The starting design is an 80-residue minibinder that lays its first and third helices against a largely helical face of its target, an HNH nuclease domain-containing protein from Pyxidicoccus fallax.

Starting design: SAKELSRLWDQVEALVYAIFAVVNNNGDPKVIKKLLKKILKVYKKMPKKEKKKVMEIYDLLKELEADHIERLKRAAAANN

Target: MQRLAEVLPPFDPRSLEDGRSSTLVSLIRRQGQGMFRQDLLGAYDGRCALTGCGVPEVLEAAHLIPYRGRSTNHPRNGVLLRSDLHALFDQRLLSFDGRTYRARLDPSLKGTEYEELDGRKLRLPRERSLWPDVAALARRTG

Predicted starting complex, target first:
């Protein structure tokens, strides 16, 4: 039998002091994501792009091209989604067609509560200049 | 010493929150640039083991500065 102590890393009090820097890193990234989220909330009138859900506490800013710094926090690189749909999007079980702006669901979601979203057209921003970028969407639909 | 290191991290933290305040109030990016220079002064005082961590924070704040500038440019363009 393998003892628990043999699989756990040694306790190092210097690692606890490293918490200052990792906390600040997390806060800075949250600040940038918050700015991106506020941009998308404005663009999508505070509603999920698929369901129309207007409960801000469950709305998230989904990146089309994954975060790689400031250029990826542009509103055209984002879609405002309910948190469960954001999780499906990140797992590539939900995607969006760049030509039609319609949702595509992985066949494994048939028979679930998500099935009704398949083929649904995105609720796009009123301003066309804020619509998700076609090339960014195409990179997610491979 | 532990007290000196804690004081240096307090300074970094205060500067980080000052930058957030500028961003959240749509403030002048030149103020962010000055605050970033102050972080570099604290960086120079850091023990060798901590310098890499402070530089990571500095680099992330530079990205936040760039995002802030782009948001201000988009807002100005939308008003035209």
């Amino acid at each position: 039998m393998q003892r628990l102590a043999e699989v756990l890393p040694p306790f190092d009090p210097r690692s606890l002091e490293d918490g200052r820097s990792s906390t600040l890193v997390s806060l800075i990234r949250r600040q940038g994501q918050g700015m991106f989220r506020q941009d998308l909330l404005g663009a999508y009138d505070g509603r999920c792009a698929l369901t129309g859900c207007g409960v801000p506490e469950v709305l998230e800013a989904a990146h089309l091209i994954p975060y790689r710094g400031r250029s990826t926090n542009h509103p055209r690189n984002g879609v405002l989604l309910r948190s469960d749909l954001h999780a499906l999007f990140d797992q590539r079980l939900l995607s969006f067609d760049g030509r039609t702006y319609r949702a595509r669901l992985d066949p494994s979601l048939k028979g679930t509560e998500y099935e009704e979203l398949d083929g649904r057209k995105l609720r796009l921003p009123r301003e066309r200049s804020l619509w998700p970028d076609v090339a960014a969407l195409a990179r997610r639909t491979g | 010493s532990a007290k000196e290191l804690s004081r240096l991290w307090d300074q970094v933290e205060a500067l980080v929150y000052a930058i957030f305040a500028v961003v959240n109030n749509n403030g002048d990016p030149k103020v962010i640039k000055k605050l970033l220079k102050k972080i570099l002064k604290v960086y120079k005082k850091m023990p060798k083991k901590e310098k890499k961590k402070v530089m990571e924070i500095y680099d992330l704040l530079k990205e936040l500065e760039a995002d802030h500038i782009e948001r201000l440019k988009r807002a100005a363009a939308a008003n035209n």

The binder's Trp9, Val16, Phe20, Ile57, Leu60 and Leu61 cover a nonpolar strip formed by the target's Leu24, Val25, Leu27 and Ile28. At one end, binder Asp10 and Glu13 form salt bridges with target Arg20; at the other, binder Arg71 and Arg74 pair with target Asp39. All structures and outcomes here are computed, with no experimental measurement behind them.

Does predicted binding drop after D59E and E63D, where binder Asp59 has no lasting partner and Glu63 only grazes target Tyr67, Gly69 and Arg70? No, it rises, and this variant becomes the current lead. Asp63 hydrogen-bonds to target Tyr67 and rests against Gly69, while Glu59 still has no partner. The shorter acid probably fits this loop better, though neither substitution is tested alone.

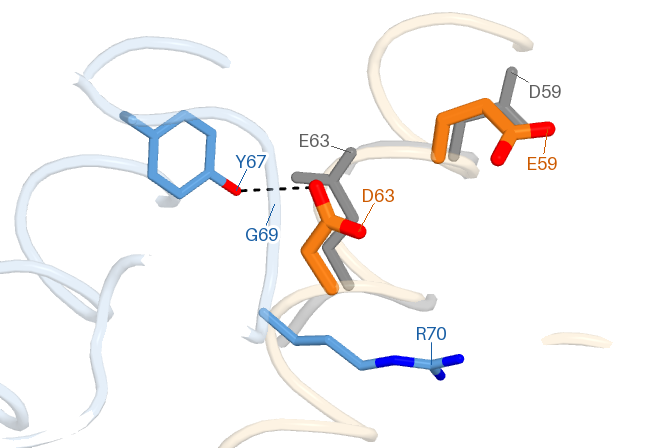
E63D and D59E with target Tyr67, Gly69 and Arg70; old side chains are gray, new ones orange and target residues blue. These views use one predicted model apiece and draw its polar contacts as dashes; a bond that most other predictions lack is treated as absent in the text.

Binder Glu56 lies against target Val25, Leu64 against target Gln31 and Met35, and Asp67 against target Arg70, with a hydrogen bond to Asn73. Is the E56F, L64M, D67L variant a poorer binder than the current lead? No, it is predicted to be better, and all three substitutions carry forward. Phe56 keeps the Val25 contact, Met64 additionally reaches target Ile28, and Leu67 meets target Met35 and Asn73. Elsewhere, binder Lys53 gains a salt bridge to target Asp18. Greater burial of nonpolar surface plausibly explains the joint gain.

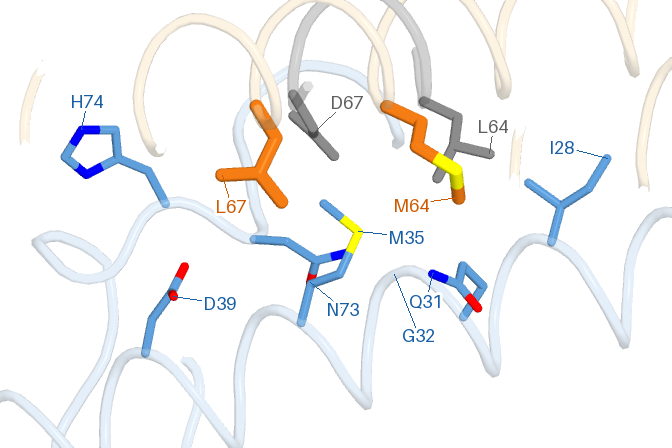
L64M and D67L with target Ile28, Gln31, Met35 and Asn73.

Might V12I with K53S be expected to bind more poorly, given that binder Val12 skims target Leu24 and Lys53 contacts target Asp18 and Ser21? No; binding should be similar, so the current lead stays. Ile12 remains at the margin, and Ser53 loses the salt bridge and hardly reaches Ser21. Apparently neither change matters much.

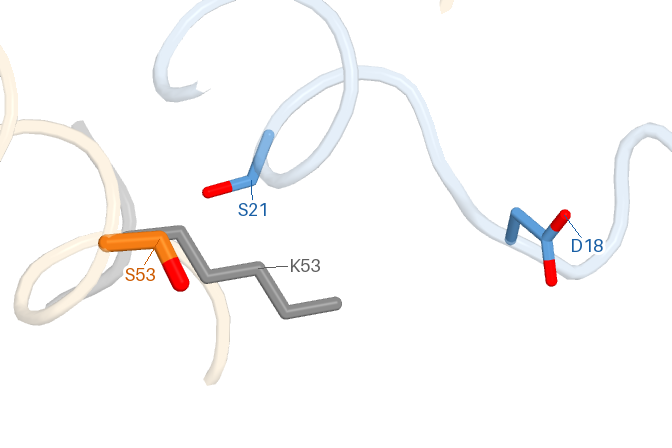
K53S with target Asp18 and Ser21.

What is the verdict on K53S alone, which replaces that same partner of target Asp18 and Ser21? Indifferent: no real change in predicted binding, and the serine is not kept. Again only a faint contact with Ser21 remains. The bridge seems dispensable, as salt bridges often are when water competes for both charges.

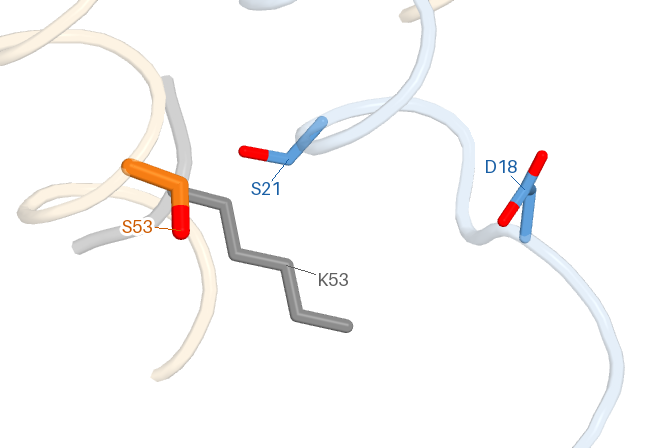
The single substitution K53S beside target Asp18 and Ser21.

Binder Val23 touches target Met35, Lys53 pairs with target Asp18, and Glu70 brushes target His74. Does predicted binding go down after V23A, K53D and E70N? Yes, it goes down, and the variant is dropped. Ala23 no longer reaches Met35, binder Leu67 also loses it, and Asp53 puts a negative charge near Asp18. Asn70 still brushes His74. Since serine is tolerated at 53, repulsion or thinner packing is a likelier cause than the missing bridge, though E70N may contribute.

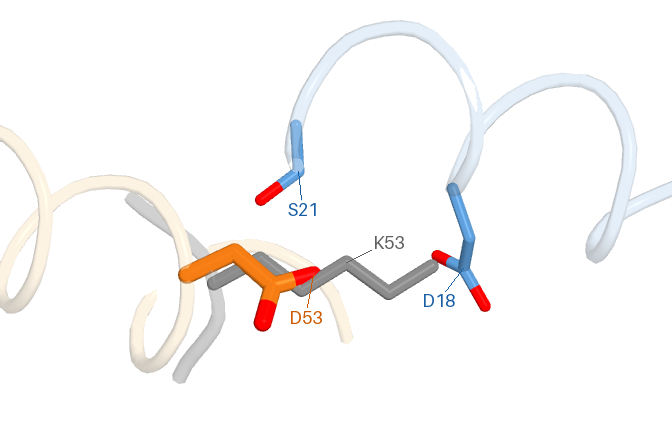
K53D with target Asp18 and Ser21.

Binder Phe20 spans target Leu27, Ile28 and Gln31, Phe56 covers target Val25, and Leu61 meets target Ile28. Is the F20L, F56E, L61G variant a poorer binder? Yes, a far poorer one by prediction, so the current lead stands. Leu20 retains only Gln31, Gly61 has no stable contact, and binder Ile57 also loses Ile28. Glu56 gains a salt bridge to target Arg29. Uncovering Ile28 may outweigh that gain, and glycine may also loosen the helix.

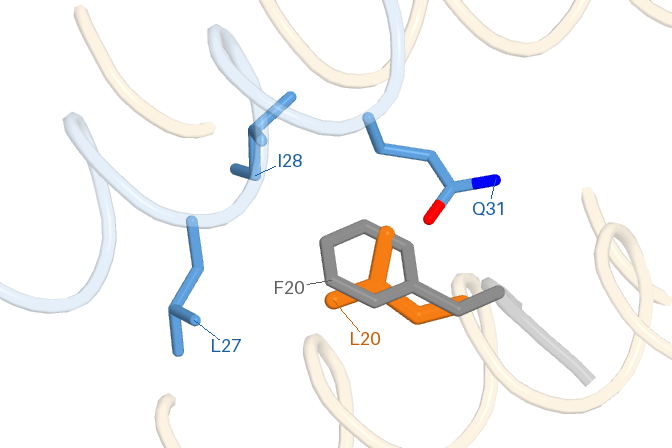
F20L with target Leu27, Ile28 and Gln31.

Might V12L with E70T bind more poorly, when binder Val12 and Glu70 only graze target Leu24 and His74, respectively? Yes, poorer binding is expected, and neither is kept. Leu12 settles against Leu24, Thr70 has no lasting contact, and binder Ile57 loses target Ser21. That last loss also occurs harmlessly with K53S, so the contacts do not explain this result.

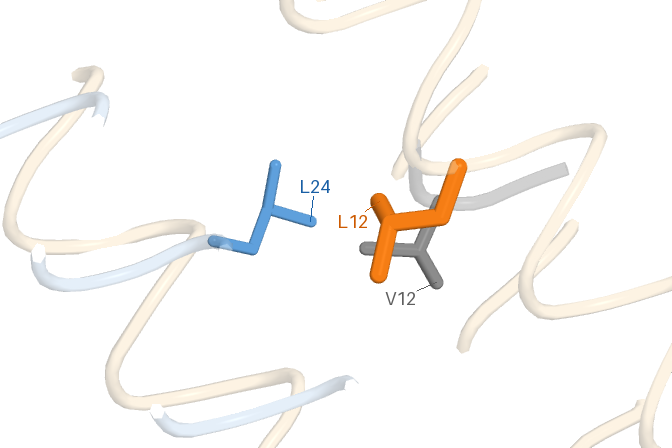
V12L with target Leu24.

What is the verdict on F20L alone, replacing the ring that lies over target Leu27, Ile28 and Gln31? Indifferent: modelled binding is about level, and Phe20 stays. Leu20 reaches all three and adds a backbone hydrogen bond with Gln31, although binder Asn24 loses its own bond to that residue. An aromatic ring thus seems unnecessary. The earlier large drop more likely reflects F56E, L61G or the combination.

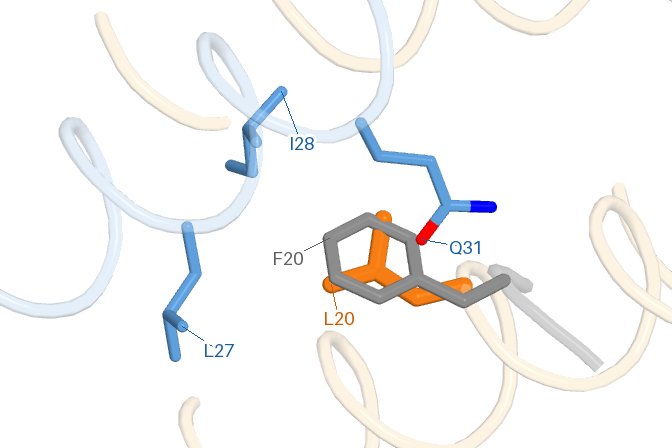
The single substitution F20L beside target Leu27, Ile28 and Gln31.

Binder Arg74 pairs with target Asp39 and leans on Leu130, while binder Ala78 has no stable contact. Does predicted binding fall after R74N and A78M? Yes, it falls, and both are discarded. Asn74 loses both partners, while Met78 picks up Leu130. The new nonpolar contact probably cannot make up for the lost charge pair.

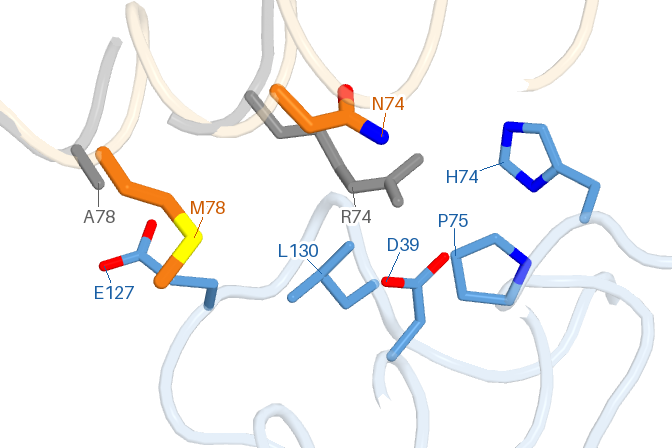
R74N and A78M with target Asp39, His74 and Leu130.

Binder Asp10 bridges to target Arg20, and Arg71 bridges to target Asp39 while lying along Met35. Is the D10F, R71E variant a poorer binder than the current lead? Yes, it is predicted to be much poorer and is set aside. Phe10 scarcely reaches Arg20, and Glu71 keeps its packing but brings a like charge next to Asp39. Lost attraction at both ends, plus repulsion, is the likely cause, though the shares cannot be separated.

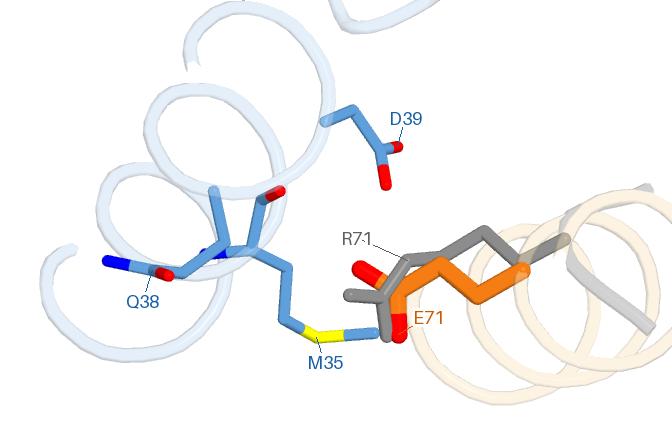
R71E with target Met35, Gln38 and Asp39.

Binder Glu13 pairs with target Arg20 and touches Leu24, Lys53 contacts target Asp18 and Ser21, and Leu60 covers target Val25 and Ile28. Might E13L, K53R and L60V together bind more poorly? Yes, far poorer binding is expected, and none is kept. Leu13 holds Leu24 but loses the salt bridge, Arg53 trades its bridge for a hydrogen bond to Ser21, and Val60 gives up Val25. With the bridge at 53 apparently dispensable, the main suspects are the lost acid at 13 and the shorter, less helix-friendly valine.

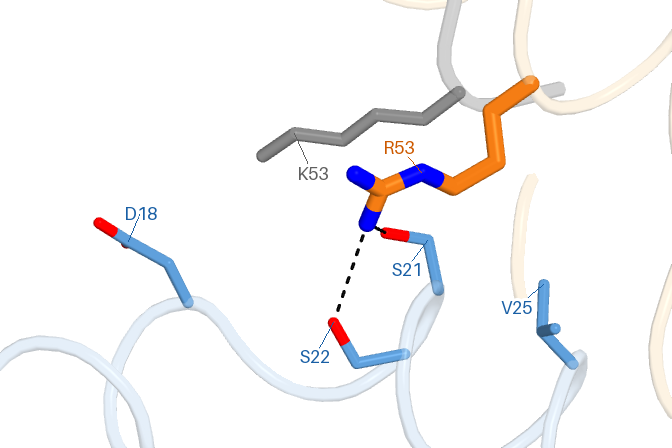
K53R with target Asp18, Ser21, Ser22 and Val25.

What is the verdict on H68Y, where the binder's histidine only skims target Met35? Favorable: stronger predicted binding, making this the current lead. Tyr68 also only skims Met35, so its own contacts do not explain the gain. Nearby, binder Asp63 and Arg71 gain hydrogen bonds to the backbones of target Ser71 and Met35, respectively, and binder Leu67 moves from target Met35 to His74. Asp63 also gives up a salt bridge with target Arg70. The larger ring may help indirectly, by adjusting how the third helix sits.

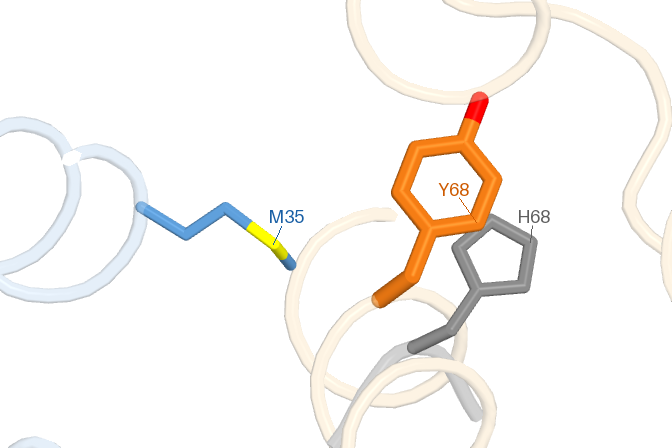
H68Y with target Met35.

Binder Trp9 covers target Arg20, Ser21 and Leu24, Val12 grazes Leu24, and Phe20 spans target Leu27, Ile28 and Gln31. Does predicted binding go down after W9R, V12F and F20H? Yes, steeply, and the current lead is unchanged. Arg9 hardly contacts Arg20, Phe12 meets Leu24, and His20 hydrogen-bonds to Gln31 but loses Ile28. Replacing two broad hydrophobic side chains with polar ones probably leaves the target's nonpolar strip poorly covered, although the bulk at 12 could also matter.

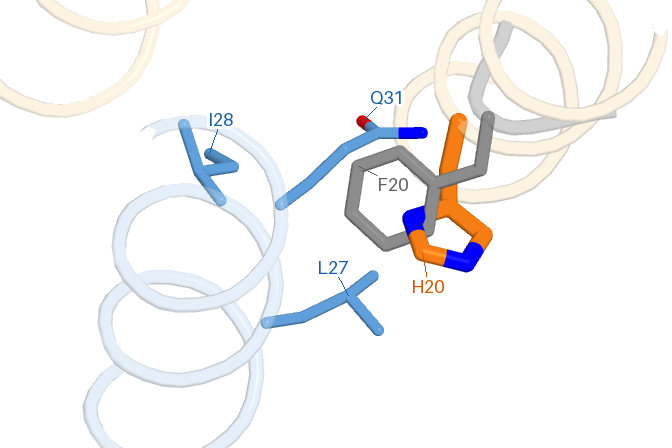
F20H with target Leu27, Ile28 and Gln31.

Binder Asn24 hydrogen-bonds to target Gln31, Asp63 contacts target Arg70 and the Ser71 backbone, and Met64 touches target Ile28, Gln31 and Met35. Is the N24D, D63E, M64L variant a poorer binder? Yes, it is computed to be poorer and is not adopted. Asp24 keeps its hydrogen bond, Glu63 rests on target Gly69 and Arg70 without bonding to Ser71, and Leu64 falls short of Ile28. Two of these substitutions restore starting residues, which suggests, without proving, that reach matters at 63 and 64.

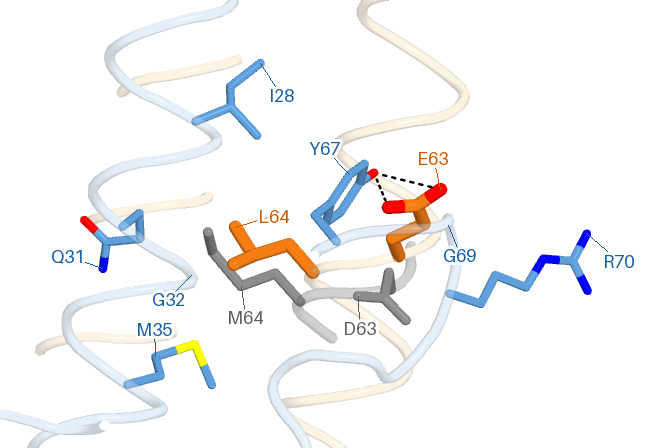
M64L and D63E with target Ile28, Gln31, Met35, Gly69 and Arg70.

Binder Glu13 and Arg74 pair with target Arg20 and Asp39, respectively, and Met64 lies across target Ile28, Gln31 and Met35. Might E13G, M64P and R74E together bind more poorly? Yes, much poorer binding is expected, and the current lead remains. The variant cannot be placed reliably on the target, so its contacts are unknown. Glycine and proline may destabilize both interface helices, and Glu74 could repel Asp39.

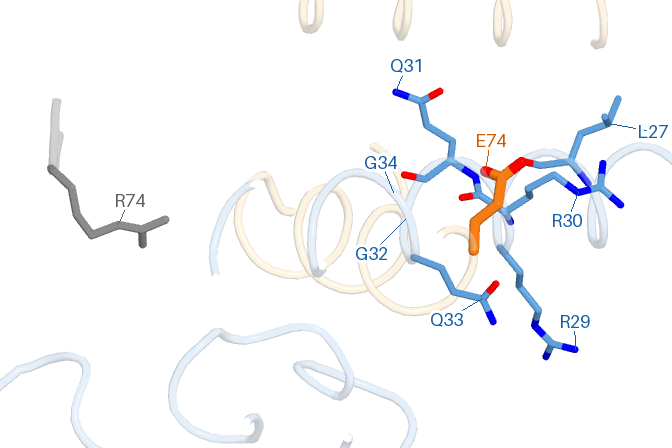
R74E, with the variant laid onto the earlier design's pose, and target residues Leu27 and Arg29 through Gly34.

What is the verdict on F20L, K53S and A66S, where binder Phe20 covers target Leu27, Ile28 and Gln31, Lys53 meets target Asp18 and Ser21, and Ala66 has no lasting partner? Indifferent: no real change in predicted binding, and none is carried forward. Leu20 holds only Gln31, with a backbone hydrogen bond, Ser53 grazes Ser21, and Ser66 stays unengaged. Binder Val16 and Tyr17 pick up target Leu24 and Leu27, which may compensate.

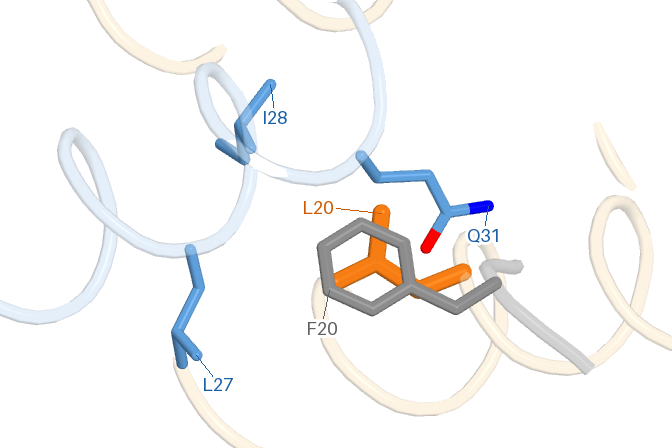
F20L beside target Leu27, Ile28 and Gln31.

The best design overall is the H68Y variant, which also carries E56F, D59E, E63D, L64M and D67L. It is predicted to bind far better than the start, with a confidently modelled interface.

Final design: SAKELSRLWDQVEALVYAIFAVVNNNGDPKVIKKLLKKILKVYKKMPKKEKKKVMFIYELLKDMEALYIERLKRAAAANN

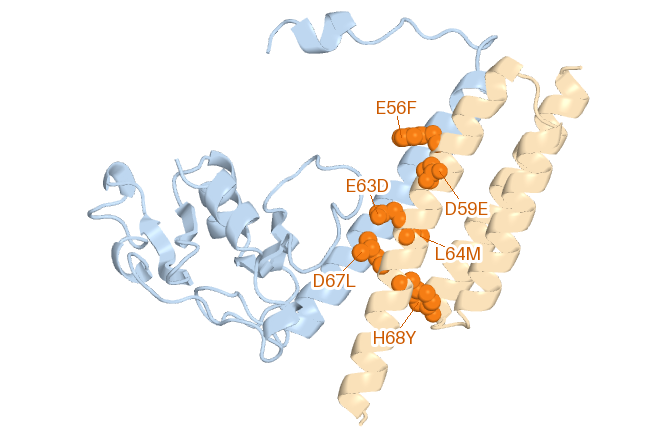
The whole final complex, with the target pale blue, the binder pale orange and side chains that differ from the start as orange spheres.

For this target, the predictions favor a hydrophobic center with complementary charges at both ends. Sizable nonpolar side chains at binder positions 9, 20, 56, 57, 60, 61 and 64 cover the target's strip from Leu24 to Ile28, and binder Val23 and Met64 extend that cover to target Met35. Leucine serves about as well as phenylalanine at 20. Acids at binder 10 and 13 suit target Arg20, and arginines at 71 and 74 suit target Asp39. Toward the target's loop, the favored binder residues are a short aspartate at 63 and leucine at 67, with tyrosine at 68, the only substitution that improves predicted binding when tested alone. The salt bridge from binder 53 appears optional.

The predictions disfavor acids facing target Asp18 or Asp39, smaller or polar side chains that uncover the nonpolar strip, and glycine or proline within the interface helices. These cautions come from variants with several substitutions, so they are firmer as patterns than as rules for any one position.